The target was the flagellar protein FliJ from Nocardioides. Its binding site was a helical surface on which a small hydrophobic patch was bordered by acidic and basic side chains.

Target sequence: MTRRPHPADRGLGAVARVREVRERDSRLGLVAALHDLRAREARVGELEAALREHGSFVSGDMSTFVALRESLTALREELVADRARLDVARSMAVEADGRWQSDRSRLGAVEGLLERRADERRVERRRADDKDMDEVASQGWLRRSTAEGGAA

Starting minibinder, 65 residues: SDDEDEARDDAKVAEILQQMKALIKSGFSFKQLKKITKRLYRKGVLTKRAAKKLTKKAKKAVAAQ

This is the structural model for those sequences.
């Protein structure tokens, strides 16, 4: 993949190498963004589960009710904060994914162009080789025909 | 109260910059980070003041590499 490019493609080869590095870097950035996103999702899920468990508890004891209300208030505040962190992680993952998709597309475009140009050179070489073989065959036929006529 | 709001905004900006760290190291442009900041403002995660501060700090962070 990183072979030395044909002399005619030296500039495009340099572009391909730059885009390969960009695609790798944006891919690593996406992996990091997704890792952070999963961690934030898990944290919010833990807090939501805790609120469901404790929020359904019913007590007639006033001192227990006051202590539970204070604990639930703190838990809700933490949940609000962690949901904000989750929104940040989601936004980062969206941008990381968009960048990676763009970098992957740009890399594919230059790779396709290089392949197409290499194919064109291969076709032109084959056509030249076929023409040379036709000339050799024609000259051989002509020489043989001439030799037979001369002997006669 | 204004001081408390400003301190809260500053803490969010600092925390979000830390979350942006991986994207900045991967070479994301300031334009991409600005899009993230605008989305967070639209969602109500950031006040207008915090979004302006984050935009300014993100620009500096990208330039510093």
């Amino acid at each position: 993949m990183t072979r030395r490019p044909h002399p005619a493609d030296r500039g495009l080869g340099a572009v391909a190498r730059v885009r390969e590095v960009r695609e790798r870097d944006s891919r690593l950035g996406l992996v990091a963004a997704l890792h952070d996103l999963r961690a934030r999702e898990a944290r919010v899920g833990e807090l939501e589960a805790a609120l469901r468990e404790h929020g359904s508890f019913v007590s007639g004891d006033m001192s227990t009710f006051v202590a539970l209300r204070e604990s639930l208030t703190a838990l809700r505040e933490e949940l609000v904060a962690d949901r904000a962190r989750l929104d940040v992680a989601r936004s980062m993952a969206v941008e990381a994914d968009g960048r990676w998709q763009s970098d992957r597309s740009r890399l594919g475009a230059v790779e396709g162009l290089l392949e197409r140009r290499a194919d064109e050179r291969r076709v032109e070489r084959r056509r030249a080789d076929d023409k040379d073989m036709d000339e050799v065959a024609s000259q051989g036929w002509l020489r043989r025909s001439t030799a037979e006529g001369g002997a006669a | 109260s204004d001081d408390e709001d400003e301190a809260r905004d500053d803490a969010k900006v600092a925390e979000i910059l830390q979350q942006m760290k991986a994207l900045i190291k991967s070479g994301f442009s300031f334009k991409q980070l600005k899009k993230i900041t605008k989305r967070l403002y639209r969602k109500g995660v950031l006040t207008k003041r915090a979004a302006k501060k984050l935009t300014k700090k993100a620009k500096k962070a990208v330039a510093a590499q």

All structures and effects on binding described here were computed, not measured.

In the starting model, Ile16, Met20 and Leu23 of the binder's first helix and Ile36 and Leu40 of its second covered the patch formed by target Val88 and Met92. Around them, binder Glu15, Arg39 and Lys43 formed salt bridges with target Arg85, Glu95 and Asp87, respectively. Each variant was made from, and compared with, the best design up to that point, called the incumbent.

The first replacement, F28Y, added a hydroxyl to binder Phe28, which sat in the loop between the helices against target Glu95, Ala96 and Arg99. Predicted binding was essentially unchanged, and Phe28 stayed. The tyrosine kept that packing and hydrogen-bonded to the Ala96 backbone, while binder Gln19 lost its hydrogen bond to target Asp36. The hydroxyl appeared to fit without bringing a net benefit.

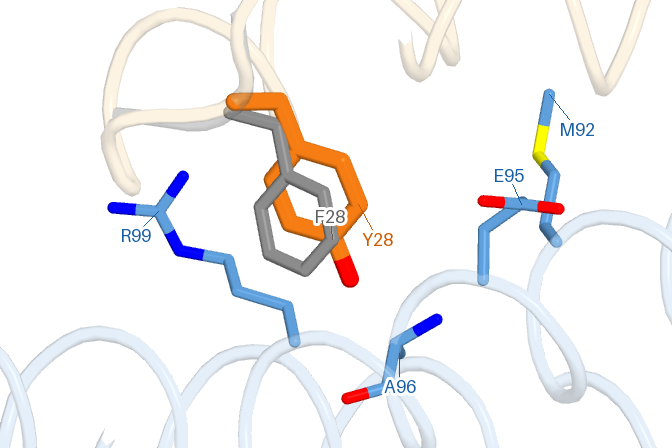
F28Y beside target Glu95, Ala96 and Arg99, with the old side chain in gray, the new one in orange and target residues in blue. Each close-up shows one of several predicted models, with close polar atoms joined by dashes; the text follows the consensus of the predictions, so the two can differ.

F28E put a carboxylate in place of the same ring, next to target Glu95, Ala96 and Arg99. This variant ranked lower, and its placement on the target was uncertain. Although glutamate could in principle pair with Arg99, lost nonpolar packing and repulsion from Glu95 probably counted for more.

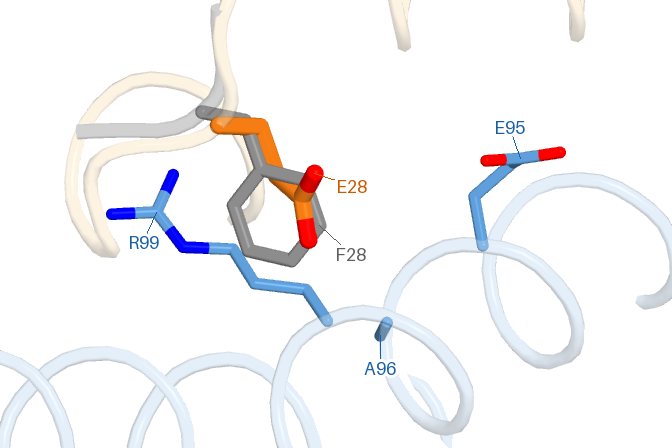
F28E overlaid on the incumbent's pose, with target Glu95, Ala96 and Arg99.

In the binder's first helix, Q19F replaced a glutamine that hydrogen-bonded to target Asp36 and lay against Val88 and Met92. Predicted binding was weaker. No reliable arrangement of the complex emerged, but a rigid nonpolar ring may have been a poor neighbor for the Asp36 carboxylate.

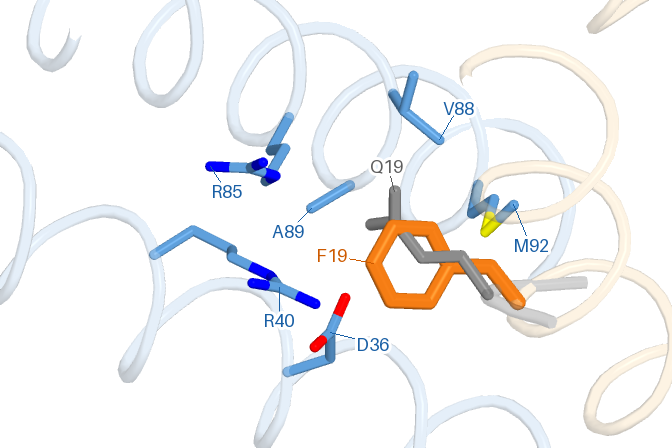
Q19F superimposed on the incumbent's pose, near target Asp36, Val88 and Met92.

R39K exchanged one basic residue for another in the second helix, where binder Arg39 touched target Ser91 and paired with Glu95. The ranking hardly moved, so arginine was retained. Lys39 kept the salt bridge but not the Ser91 contact, and binder Lys35 gained its own bridge to Glu95. Positive charge seemed to matter more here than the exact shape of the side chain.

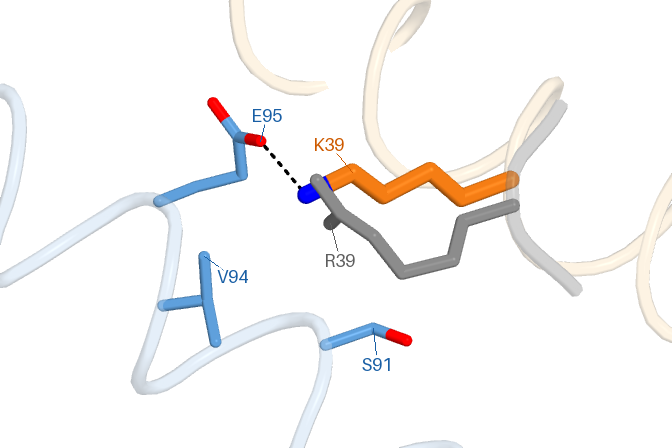
R39K with target Ser91, Val94 and Glu95.

With F28D, the loop phenylalanine resting on target Glu95, Ala96 and Arg99 became an aspartate. The variant ranked below the incumbent and could not be positioned with confidence. As with glutamate, the likely cost was trading a broad nonpolar surface for a negative charge near Glu95.

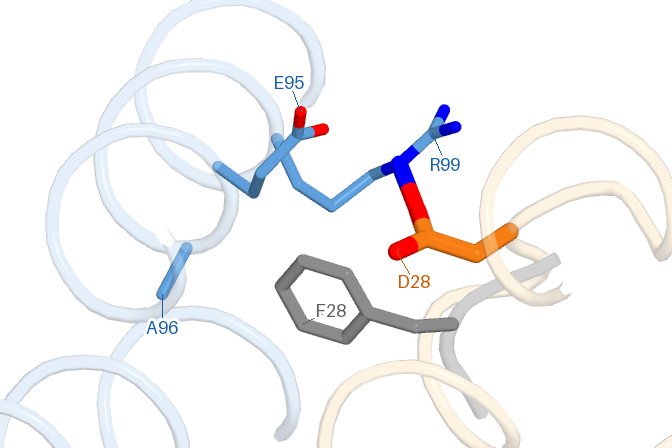
F28D with target Glu95, Ala96 and Arg99.

Q19L substituted a nonpolar side chain of similar size for binder Gln19, which contacted target Asp36, Val88 and Met92. Predicted binding weakened, and the model gave no dependable contacts. Leucine would normally suit valine and methionine, so the result suggested that this position at the edge of the patch also needed a polar tip.

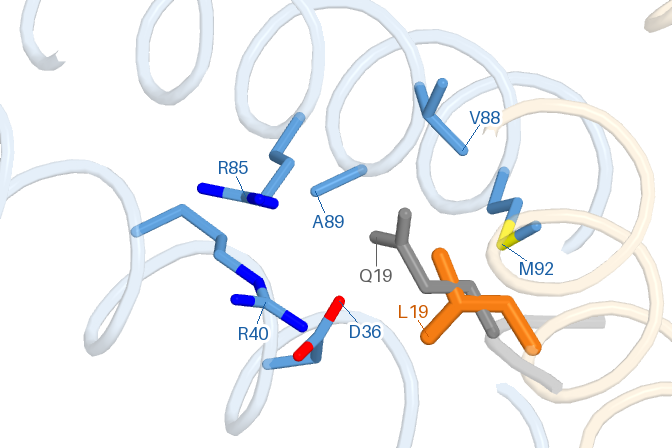
Q19L overlaid on the incumbent's pose, near target Asp36, Val88 and Met92.

At the end of the first helix, S26T added a methyl group to binder Ser26, which only grazed target Asp25, Gly29 and Arg99. This variant ranked higher and became the incumbent. Thr26 made a backbone hydrogen bond to Arg99, while binder Gln19 lost its bond to target Asp36. Threonine may have adjusted how the helix end met the target, although a backbone contact did not by itself explain the side-chain preference.

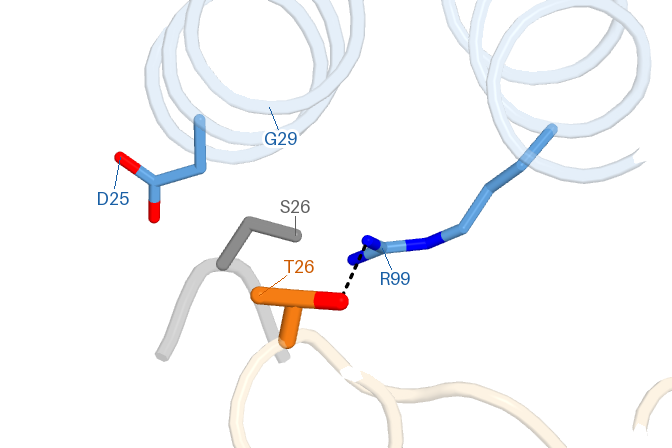
S26T with target Asp25, Gly29 and Arg99.

Q19F was then tested in the Thr26 background, where binder Gln19 rested only on target Met92. Predicted binding was far weaker, with no well-defined binding mode. Because the Asp36 hydrogen bond was already absent, the penalty more likely came from the ring itself than from loss of that bond.

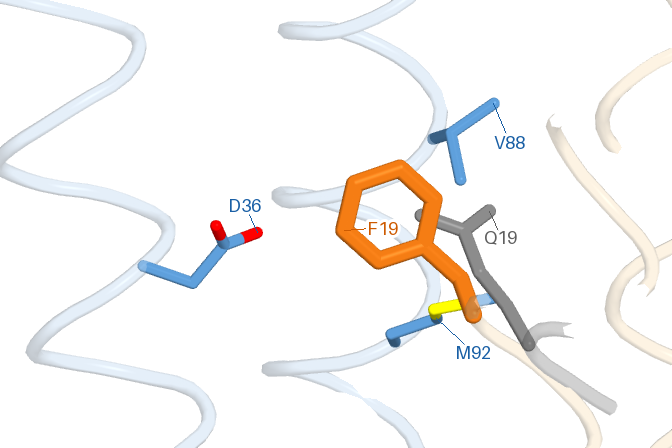
Q19F with target Asp36, Val88 and Met92.

E15Q removed the charge from binder Glu15, the first-helix partner of target Arg85 in a salt bridge. The variant ranked lower. Gln15 still touched Arg85, but the bridge was gone and the binder shifted on the target. Since glutamine and glutamate are nearly the same shape, the charge pair probably helped hold the helix in place.

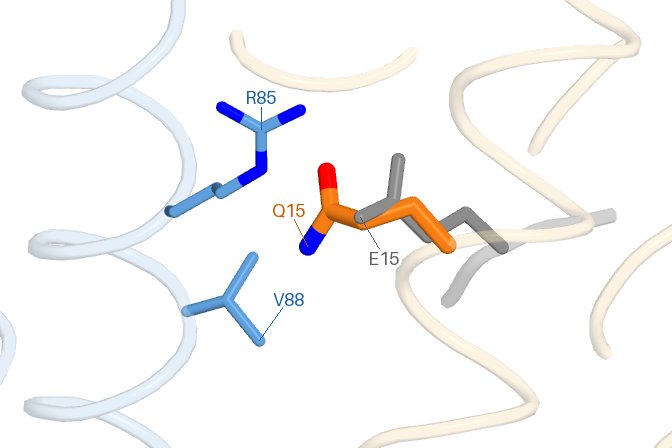
E15Q with target Arg85 and Val88.

R39F introduced an aromatic ring at binder Arg39, which in this incumbent hydrogen-bonded to target Ser91 and formed a salt bridge with Glu95. It ranked far lower, and the complex was too uncertain to interpret. Phenylalanine can make neither interaction, and the earlier tolerance of lysine pointed to the lost charge as a likely cause.

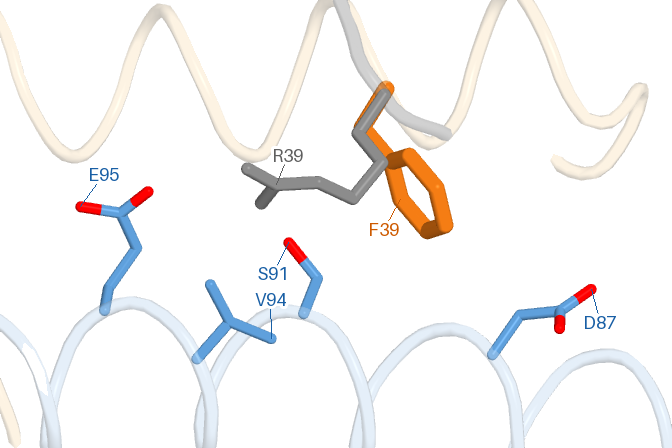
R39F with target Asp87, Ser91, Val94 and Glu95.

E15R reversed the charge of the binder glutamate that paired with target Arg85. Weaker predicted binding followed, without a trustworthy placement. An attraction had presumably become a repulsion, which agreed with the glutamine result in favoring an acid at this position.

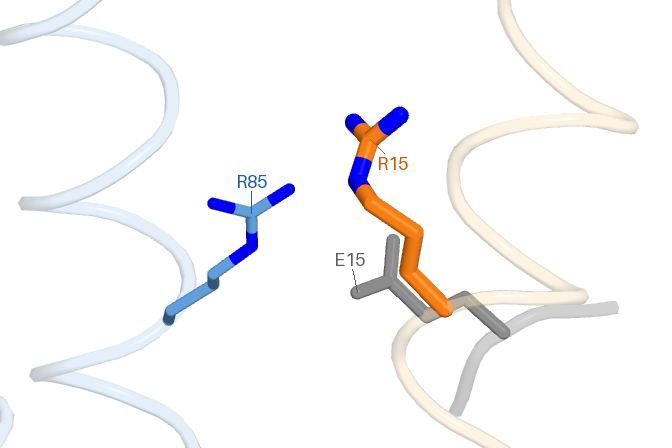
E15R with target Arg85.

Q19S shortened binder Gln19, then in contact with target Met92, while keeping it polar. The variant ranked below the incumbent, and its contacts could not be assigned. Polarity alone was apparently insufficient, perhaps because serine was too short to reach either Met92 or Asp36.

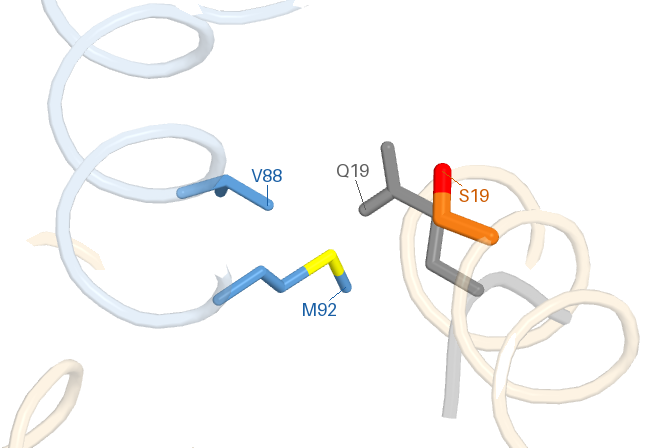
Q19S with target Val88 and Met92.

Q19W placed the largest aromatic side chain where the same glutamine met target Met92. Predicted binding became much weaker. The model did not settle on a binding geometry, but the parallel with phenylalanine suggested that bulky, rigid groups fitted this spot poorly.

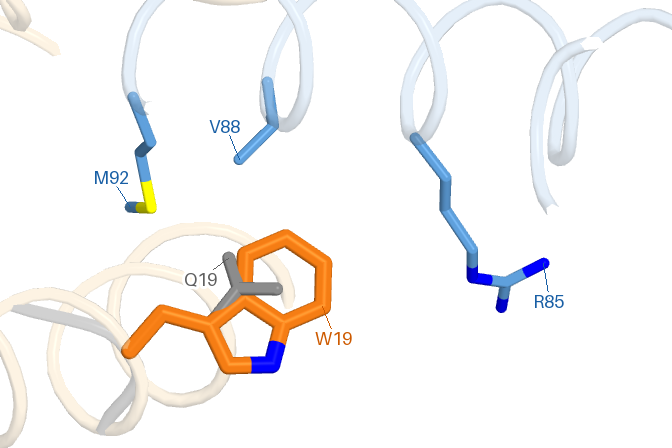
Q19W superimposed on the incumbent's pose, near target Arg85, Val88 and Met92.

Q19R exchanged that glutamine, with its contact to target Met92, for a long basic residue. Predicted binding was stronger, and the replacement was carried forward. Arg19 formed a salt bridge with target Asp36 and lay along Val88 and Met92, while binder Glu15 gained packing against target Arg85. Arginine plausibly suited both parts of this surface, with a flexible hydrocarbon stem for the patch and a charged tip for the acid beyond it.

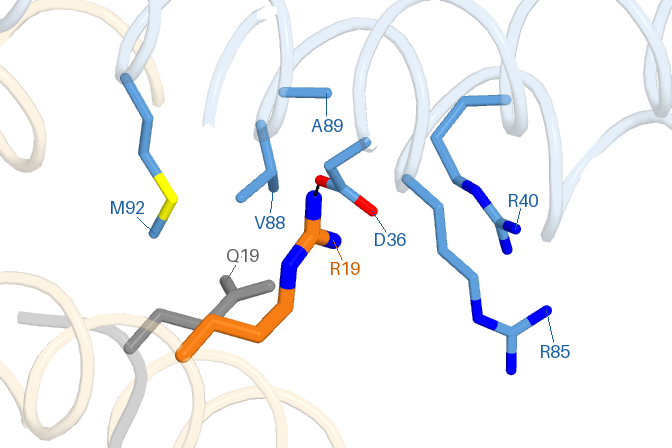
Q19R with target Asp36, Arg85, Val88 and Met92.

In the second helix, K35R altered a binder lysine that touched target Glu95 without forming a salt bridge. The variant ranked higher and took over as the incumbent. Arg35 both packed against Glu95 and paired with its charge, and binder Gln32 gained a hydrogen bond to the Glu95 backbone. The broader guanidinium group may have helped seat this part of the helix.

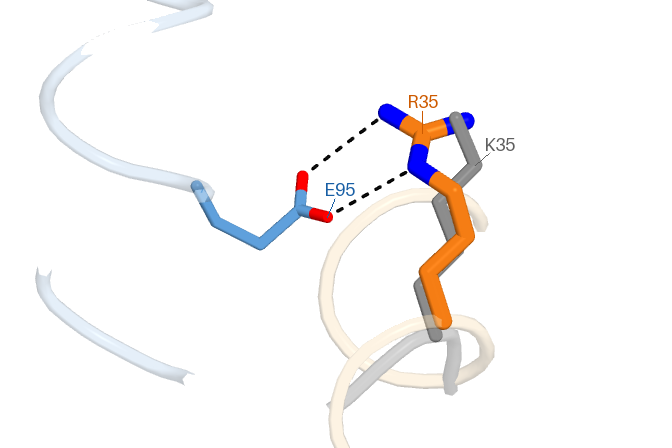
K35R with target Glu95.

F28M substituted a flexible nonpolar chain for the binder's loop ring, which still lay on target Glu95, Ala96 and Arg99. Predicted binding strengthened, and Met28 was kept. It contacted Glu95 and Ala96 but not Arg99. Elsewhere, binder Gln32 gained packing against Glu95, and binder Arg39 lost contact with target Val94. Methionine probably preserved the nonpolar contact that the acids could not supply, while conforming to the surface more easily than a ring.

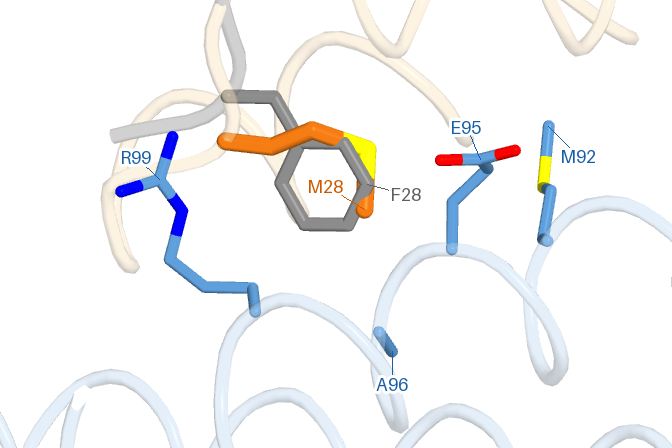
F28M with target Met92, Glu95, Ala96 and Arg99.

R35V put a small branched residue in place of binder Arg35, which packed against and formed a salt bridge with target Glu95. The two designs ranked about equally, and the incumbent stood. Val35 still touched Glu95 without the bridge, and binder Arg39 lost its packing against target Ser91. The bridge from position 35 thus seemed dispensable in this background, leaving the earlier gain from K35R only partly explained.

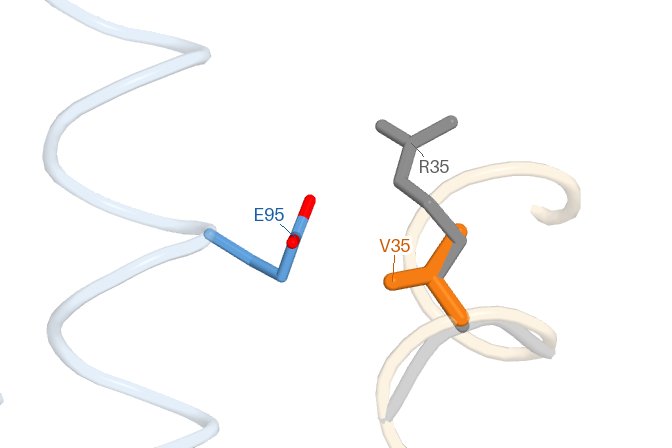
R35V with target Glu95.

R19Y replaced the binder arginine that paired with target Asp36 and rested on Met92. Predicted binding was far weaker, and no credible placement was obtained. The tyrosine hydroxyl apparently could not stand in for the positive charge, and its ring may have fitted as poorly as the other aromatics.

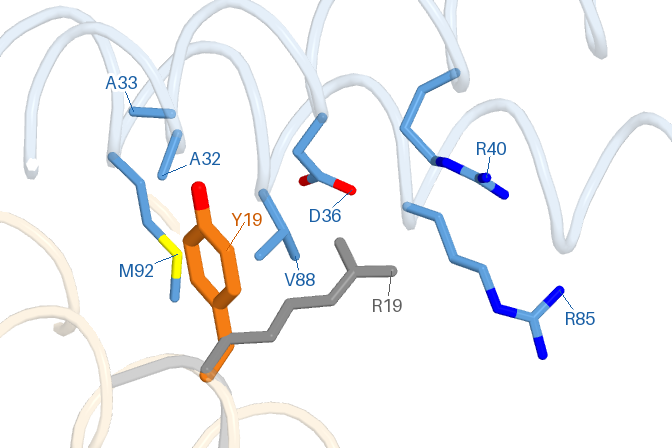
R19Y overlaid on the incumbent's pose, near target Asp36, Val88 and Met92.

The best design overall combined Q19R, S26T, F28M and K35R. It ranked far higher than the starting design, and its interface was predicted with confidence.

Final sequence: SDDEDEARDDAKVAEILQRMKALIKTGMSFKQLKRITKRLYRKGVLTKRAAKKLTKKAKKAVAAQ

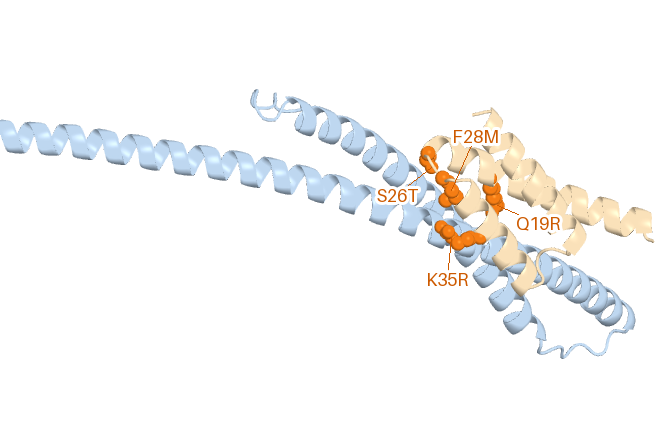
The final complex, with the target in pale blue, the binder in pale orange and the side chains that differ from the start as orange spheres.

Taken together, the predictions favored a nonpolar center ringed by charges complementary to the target's. Binder Ile16, Leu23, Ile36 and Leu40 covered target Val88 and Met92, binder Lys43 paired with target Asp87, and binder Gln32 hydrogen-bonded to target Glu95 and Arg99, although none of these positions was varied. Among the binder positions tested, the preferences were arginine at 19 to reach target Asp36, glutamate at 15 opposite target Arg85, and arginine or lysine at 39 opposite target Glu95. Position 28 suited a sizeable, largely nonpolar side chain, with methionine ranking best. Threonine was preferred to serine at 26, where it finally rested against target Gly29, and at 35 arginine outranked lysine but valine did about as well as arginine.

The choices to avoid, by the same predictions, were aromatic residues at 19 and phenylalanine at 39, which carried the largest penalties, along with leucine or serine at 19, an acid at 28, and removal or reversal of the negative charge at 15.